# Interface edits in a minibinder designed against GspL

The target was the type II secretion system protein GspL from *Psychrobacter*.

Target sequence: MLHVWLRAQHSPLAVWHEDAQQWQTVDGWQQLQAIYGSHKNNAHKTLCLYFPSSHLLQVDTEFTAAQLKQLGVSGKQYLFEEMSLAPVEQLAIRQISHTDRHQLYALSQNDIESWQQSTKLAGMTITALLPDFLLLPTPEEGQDSK

Starting binder sequence: SSELKLSPVDMLKLIDALFEKIEEELGVDLEDIDVVNQEIEIYSYEENGKTKYYAEIPFYTKDGKREASVEVDLN

Co-folded model of the target and the binder:
Amino acid sequence: MLHVWLRAQHSPLAVWHEDAQQWQTVDGWQQLQAIYGSHKNNAHKTLCLYFPSSHLLQVDTEFTAAQLKQLGVSGKQYLFEEMSLAPVEQLAIRQISHTDRHQLYALSQNDIESWQQSTKLAGMTITALLPDFLLLPTPEEGQDSK
Amino acid sequence: SSELKLSPVDMLKLIDALFEKIEEELGVDLEDIDVVNQEIEIYSYEENGKTKYYAEIPFYTKDGKREASVEVDLN
Repeated sequence: MLHVWLRAQHSPLAVWHEDAQQWQTVDGWQQLQAIYGSHKNNAHKTLCLYFPSSHLLQVDTEFTAAQLKQLGVSGKQYLFEEMSLAPVEQLAIRQISHTDRHQLYALSQNDIESWQQSTKLAGMTITALLPDFLLLPTPEEGQDSK
Repeated sequence: SSELKLSPVDMLKLIDALFEKIEEELGVDLEDIDVVNQEIEIYSYEENGKTKYYAEIPFYTKDGKREASVEVDLN
């Protein structure tokens, strides 16, 4: 599985090279296909796309894990009603939880479909779709307990 | 605001380990995974002076909801 970083809309892509411990720039989906999209390499048929976090809506919630589970997908979508330009039924929900903190994010199905189309044209399939803030160092928490 | 306490390199290793487990141990074709509904639950704890990470991801295929988990020793 490839790790592909889409840093911003219309920006170059980056691919993670574990052996070099580096991101290698790719000048778009056509070059991604040309370099990695060979049908001869099955490890390059699937990717994790790290998408620009600017595409996310975020809602602060005080709900517990049990309450979030009880809400279900429709209940979570509805929490975005006041900030979503699209109908909330078209929102894809991401829940990121650490211990007792639960964070809800939403992105549009149109964005997902657009990225899925681009990756399919490159001969690949998105297996994981995650926000790119996961790839950034923790900002302004310089008060390291170490 | 709220962020994972993992380094980017350790996040990549965690994601690789998780999807390797999904494919190899659960026999799931990674091309069949629905990316619309994905969650990541990550737990950190200290054990014998080392930080350990445990991750769970519920995922969907055409055959319904599935779940995978992995523990990674990052140090």

All structures and effects came from comparing computational predictions, and none was measured.

## The helix face and the far end of the strand

The first mutant changed binder proline 8 to threonine, at a helix position that rested against target Leu135. Predicted binding was improved. Thr8 kept that contact and added a hydrogen bond to the Leu135 backbone, a plausible source of the gain, since proline has no hydrogen-bond donor. This mutant became the template, the running best on which further edits were made and judged.

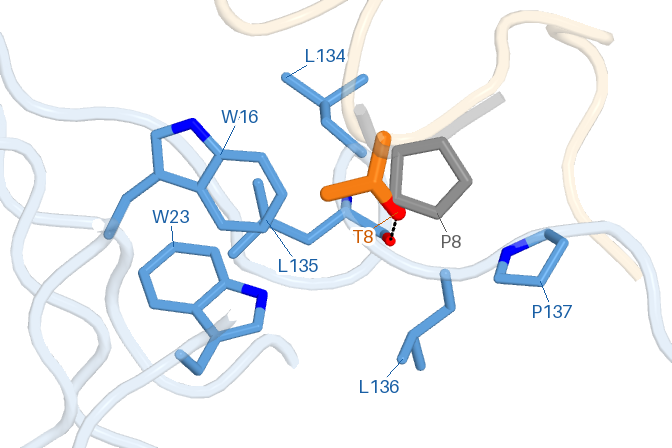
Proline 8 to threonine, with the old side chain in gray, the new one in orange and target residues, including Trp16, Trp23 and Leu135, in blue. In every panel, a dashed line is a polar contact in that particular model; only those that persist from model to model count as bonds in the text.

The edit of tyrosine 45 to phenylalanine involved a binder strand residue with no consistent target contact. Predicted binding was essentially unchanged, and the template was kept. Phe45 also lacked a steady partner, suggesting that the hydroxyl mattered little to the interface.

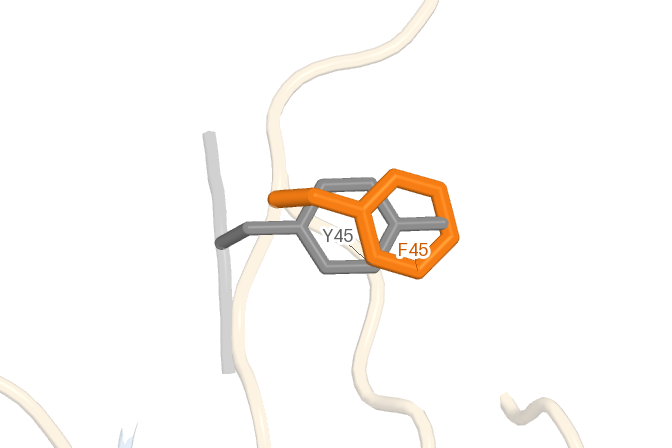
Tyrosine 45 to phenylalanine, with the old binder overlaid on the new pose and no target residue near enough to draw.

Changing phenylalanine 19 to arginine replaced a ring on the binder helix that lay against target Met1, Thr127 and Ala128. The modelled interaction got much weaker, and the edit was dropped. The binder could not be placed reliably, so new contacts were unknown. A flexible, charged side chain probably suited this largely nonpolar patch poorly.

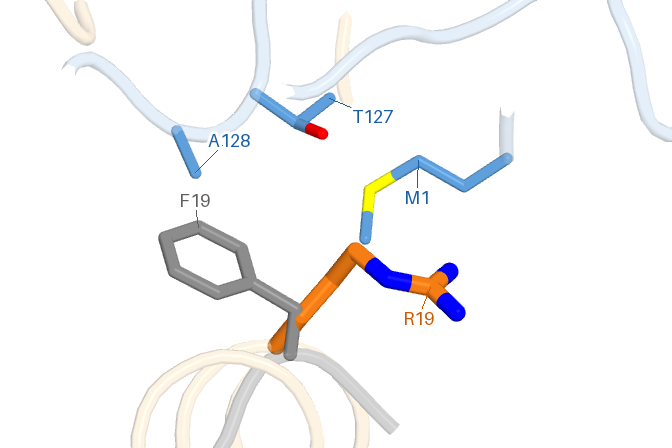
Phenylalanine 19 to arginine, beside target Met1, Thr127 and Ala128.

The next mutant combined isoleucine 15 to glutamate with phenylalanine 19 to tyrosine. In the starting design, binder Ile15 touched target His3 and Leu130, beside the patch covered by Phe19. The pair produced a large predicted loss and was discarded. No dependable pose emerged. Burying a carboxylate or a hydroxyl may have been costly, but the two effects could not be separated.

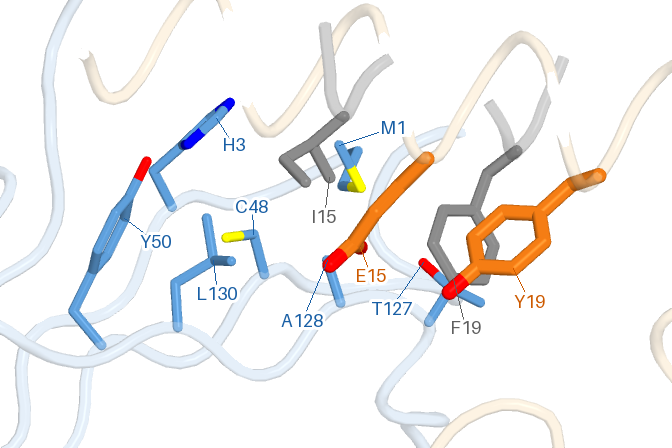
Isoleucine 15 to glutamate and phenylalanine 19 to tyrosine, near target Met1, His3, Ala128 and Leu130.

Threonine 8 to leucine was paired with glutamate 39 to alanine. Binder Thr8 had hydrogen-bonded to target Leu135, while Glu39 formed a salt bridge with target Lys76 and touched Ile93. The modelled interaction stayed about level, so the template stood. Leu8 lay against target Trp16, Trp23 and Leu135, and Ala39 against Gln95. Added hydrophobic contact may have offset the lost polar bonds.

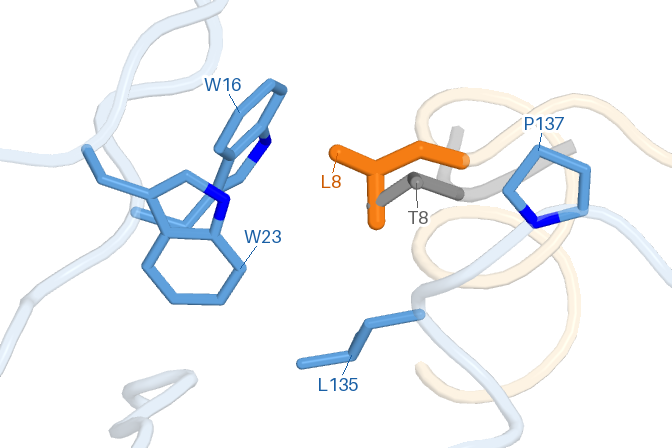
Threonine 8 to leucine, among target Trp16, Trp23, Leu135 and Pro137.

## The strand and the helix flank

Serine 2 to glutamate came with glutamine 38 to methionine. Binder Ser2 only grazed target Phe133, whereas Gln38 hydrogen-bonded to the target backbone at Thr127 and Leu129 and, through its own backbone, to Arg94. This mutant was a far poorer predicted binder and was set aside. Glu2 found no stable partner, and Met38 leaned on target Arg94 and Leu107. Methionine cannot reproduce an amide's hydrogen bonds, a likely explanation, although neither edit was tested alone.

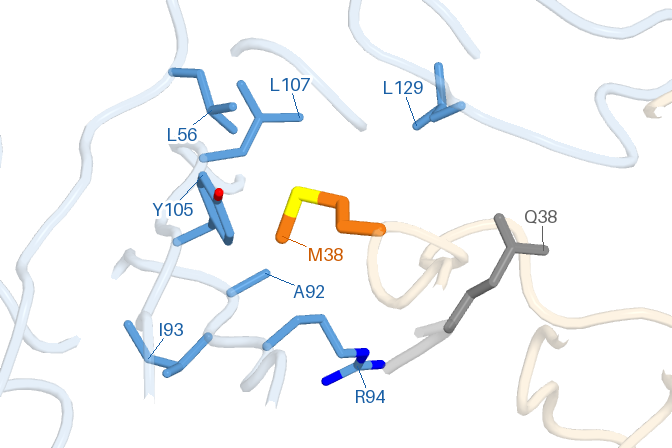
Glutamine 38 to methionine, near target Arg94, Leu107 and Leu129, with the old binder overlaid on the new pose.

Another mutant carried glutamate 41 to glutamine and tyrosine 43 to phenylalanine. Binder Glu41 had formed a salt bridge with target Lys76 and touched Gln95, while Tyr43 met target Ser97. There was no clear predicted gain or loss, and neither edit was kept. Gln41 only brushed target Gln95, as Phe43 did Ser97 and Thr99, so this salt bridge appeared dispensable.

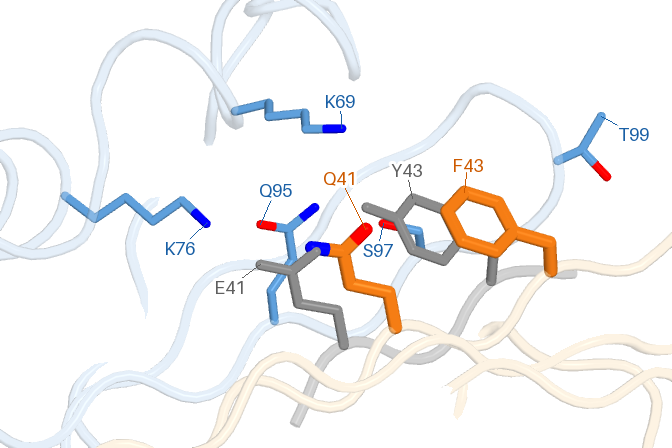
Glutamate 41 to glutamine and tyrosine 43 to phenylalanine, alongside target Lys76, Gln95, Ser97 and Thr99.

Glutamate 41 to glutamine was then combined with methionine 11 to lysine, at a binder helix position that contacted target Leu134. Predicted binding was reduced, leaving the template in place. Lys11 still touched Leu134 and hydrogen-bonded to its backbone, but the pose shifted and Gln41 made only glancing contact with target Ser97. Because Gln41 had been tolerated in the previous pair, placing a charge beside the target leucine seemed the likelier cause.

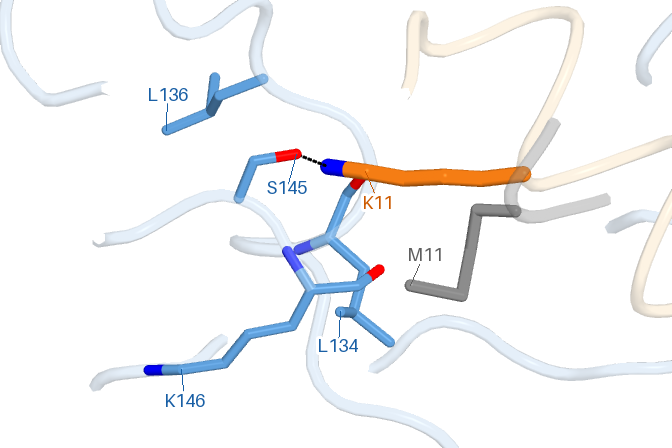
Methionine 11 to lysine, near target Leu134 and Leu136.

Lysine 13 to tyrosine accompanied tyrosine 43 to histidine. Binder Lys13 had no lasting target contact, and Tyr43 rested on target Ser97. The mutant was a comparable predicted binder and was not carried forward. Tyr13 remained unengaged and His43 preserved the Ser97 contact, which probably explained the indifference.

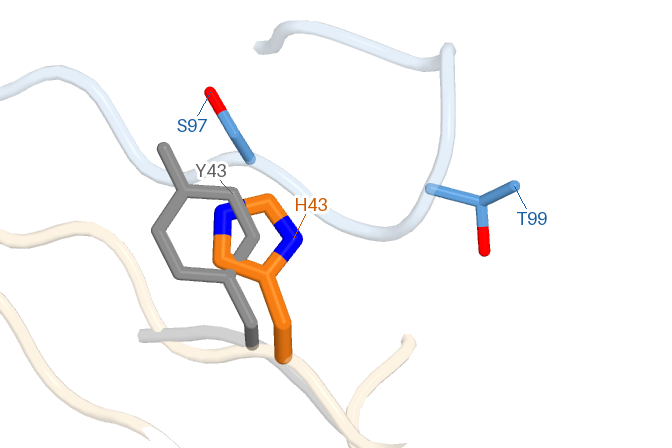
Tyrosine 43 to histidine, beside target Ser97 and Thr99, with the old binder overlaid on the new pose.

## The N-terminus, helix centre and strand edge

Serine 2 to asparagine was made together with valine 36 to leucine. Both lay in binder loops, Ser2 skimming target Phe133 and Val36 touching target Gln109. The modelled interaction got stronger, and this mutant became the template. Asn2 paired its backbone with target Phe133, Leu136 and Thr138 and made further hydrogen bonds to the backbone of Leu134 and Leu136. Leu36 kept the Gln109 contact and bonded through its backbone to target Arg94. Anchoring the N-terminus plausibly helped, though either edit could have contributed.

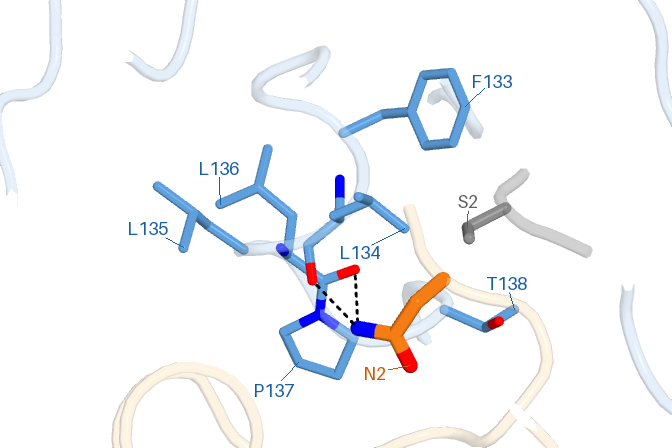
Serine 2 to asparagine, against the target segment from Phe133 to Thr138.

The edit of leucine 12 to phenylalanine enlarged a binder helix residue nestled among target His3, Trp16, Trp23, Tyr50 and Leu135. A predicted loss followed, so leucine was retained. Phe12 touched the same residues, while some N-terminal contacts disappeared. The local contacts did not explain the loss, though the rigid ring may have fitted the pocket less well.

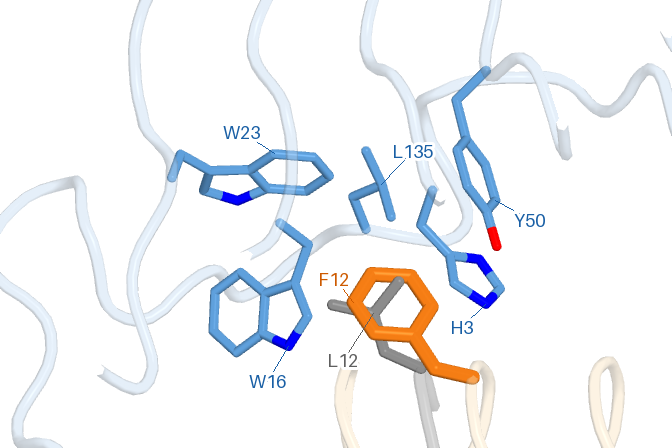
Leucine 12 to phenylalanine, among target His3, Trp16, Trp23, Tyr50 and Leu135.

Glutamate 41 to glycine and isoleucine 42 to valine trimmed adjacent binder strand residues. In this template, Glu41 touched target Ser97, and the Ile42 backbone bonded to target Ser97 and His98. Predicted binding held steady, and the template was retained. Gly41 scarcely reached Ser97, but Val42 kept the backbone pairing with it, which apparently mattered more than side-chain size.

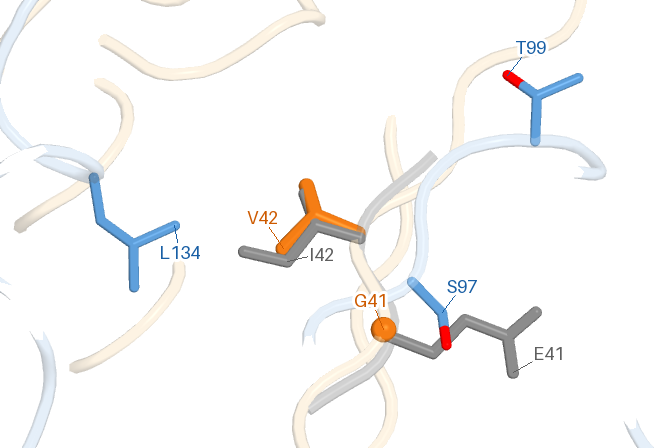
Glutamate 41 to glycine and isoleucine 42 to valine, near target Ser97, Thr99 and Leu134.

Changing tyrosine 43 to leucine removed a binder ring that now lay against target Thr99. The modelled interaction was about as strong as before, and the edit was not adopted. Leu43 maintained that contact. Together with the phenylalanine and histidine mutants, this suggested a permissive position.

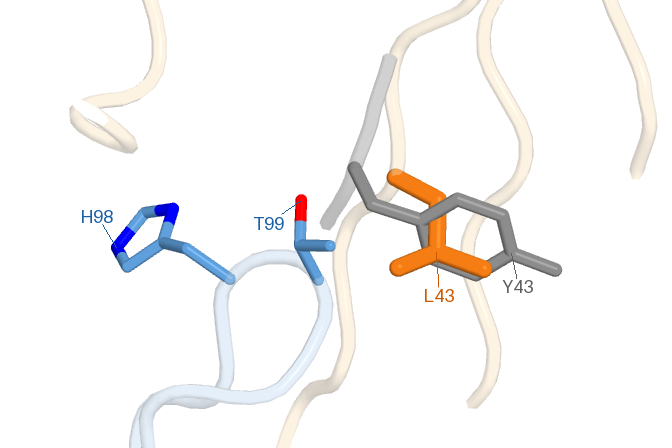
Tyrosine 43 to leucine, beside target His98 and Thr99.

Aspartate 16 to leucine replaced a binder helix residue that touched and hydrogen-bonded to target His3, close to the like-charged target Glu18. Predicted binding was sharply reduced, and aspartate stayed. The resulting pose was too uncertain to assign contacts. The bond to His3 presumably outweighed any repulsion from Glu18.

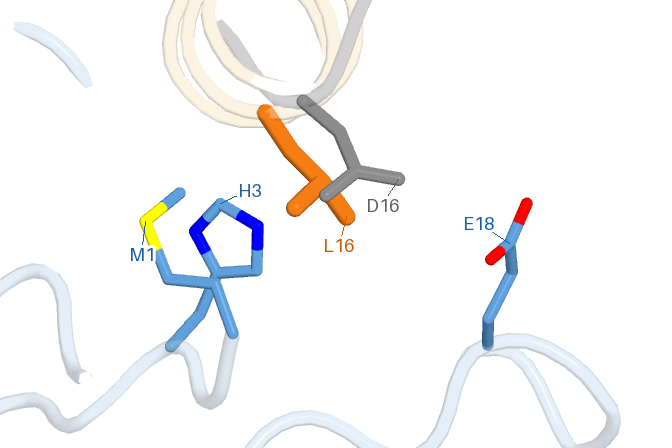
Aspartate 16 to leucine, near target Met1, His3 and Glu18, with the mutant overlaid on the earlier pose.

## The loops and adjoining strand

Leucine 30 to threonine was combined with asparagine 37 to isoleucine in the binder's connecting loop. Leu30 had rested on target Thr46 and Thr127, while Asn37 touched target Val73 and hydrogen-bonded to the Ile93 backbone. The result was a much poorer predicted binder, which was rejected. In a shifted pose, Thr30 hydrogen-bonded to Thr46, and Ile37 lay against target Arg94, Leu107 and Ile112. Losing either the leucine's packing or the asparagine's bond may have displaced the loop.

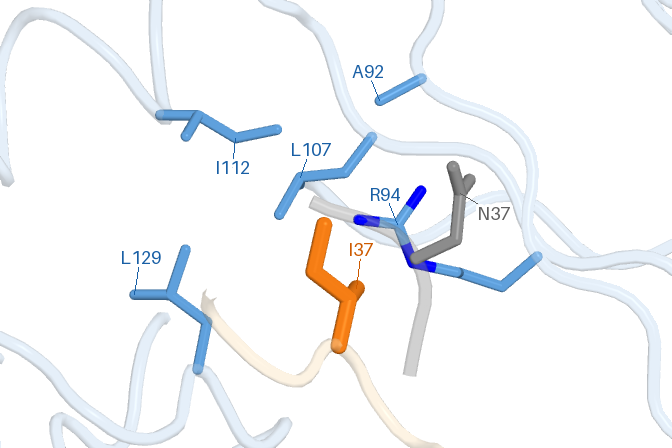
Asparagine 37 to isoleucine, near target Arg94, Leu107 and Ile112, with the old binder overlaid on the new pose.

Glutamate 3 to proline was paired with isoleucine 42 to leucine. Binder Glu3 had touched target His98, formed a salt bridge with Arg101 and hydrogen-bonded to Gln103, while the Ile42 backbone bonded to target Ser97 and His98. The pair gave a predicted gain and was carried forward. Pro3 sat against target Ile96 and His98, and Leu42 preserved the Ser97 pairing. Proline may have stiffened the N-terminus while adding nonpolar contact, but its share could not be separated from the leucine's.

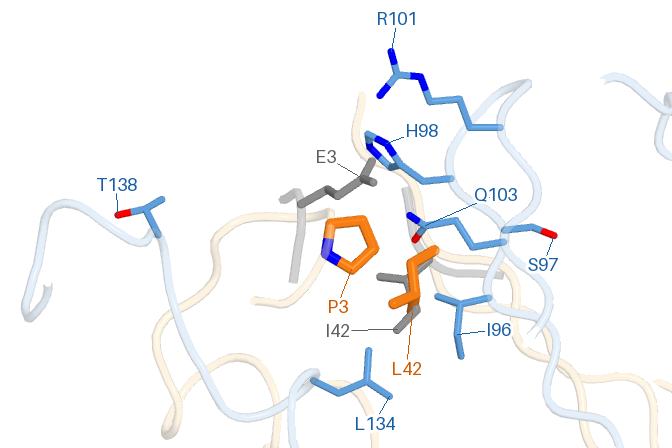
Glutamate 3 to proline and isoleucine 42 to leucine, near target Ile96, Ser97, His98, Arg101 and Gln103.

## The whole interface

The best design overall carried serine 2 to asparagine, glutamate 3 to proline, proline 8 to threonine, valine 36 to leucine and isoleucine 42 to leucine. It was a far better predicted binder than the starting design, with a confidently modelled interface.

Final binder sequence: SNPLKLSTVDMLKLIDALFEKIEEELGVDLEDIDVLNQEIELYSYEENGKTKYYAEIPFYTKDGKREASVEVDLN

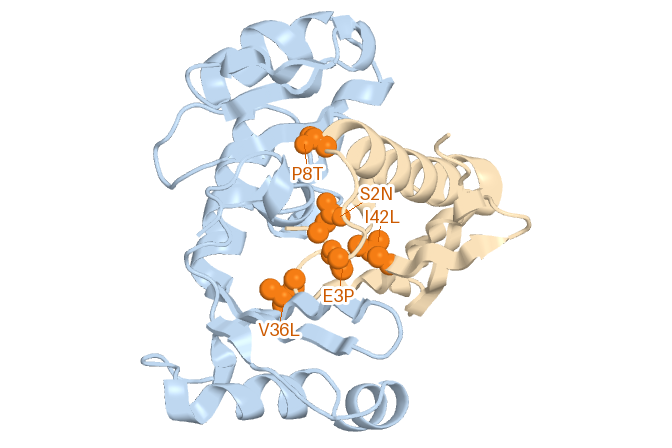
The final complex, with the target in pale blue, the binder in pale orange and side chains that differ from the start as orange spheres.

The predictions favored a binder helix with leucine at 12 in the target's aromatic pocket, nonpolar residues at 15 and 19, and aspartate at 16 to bond with target His3. They also favored hydrogen bonds to the target backbone, made by binder Asn2, Thr8, Asn37 and Gln38 and by strand pairing through positions 38, 40 and 42. Support for Asn2, Pro3, Ile15, Leu30, Leu36, Asn37, Gln38 and Leu42 came only from paired edits. Binder positions 13, 41, 43 and 45 appeared tolerant, and neither salt bridge to target Lys76 seemed essential on its own.

The predictions argued against arginine at binder position 19, phenylalanine at 12 and leucine at 16. Less directly, they disfavored charges at 11 and 15 and hydrophobic replacements for the amides at 37 and 38.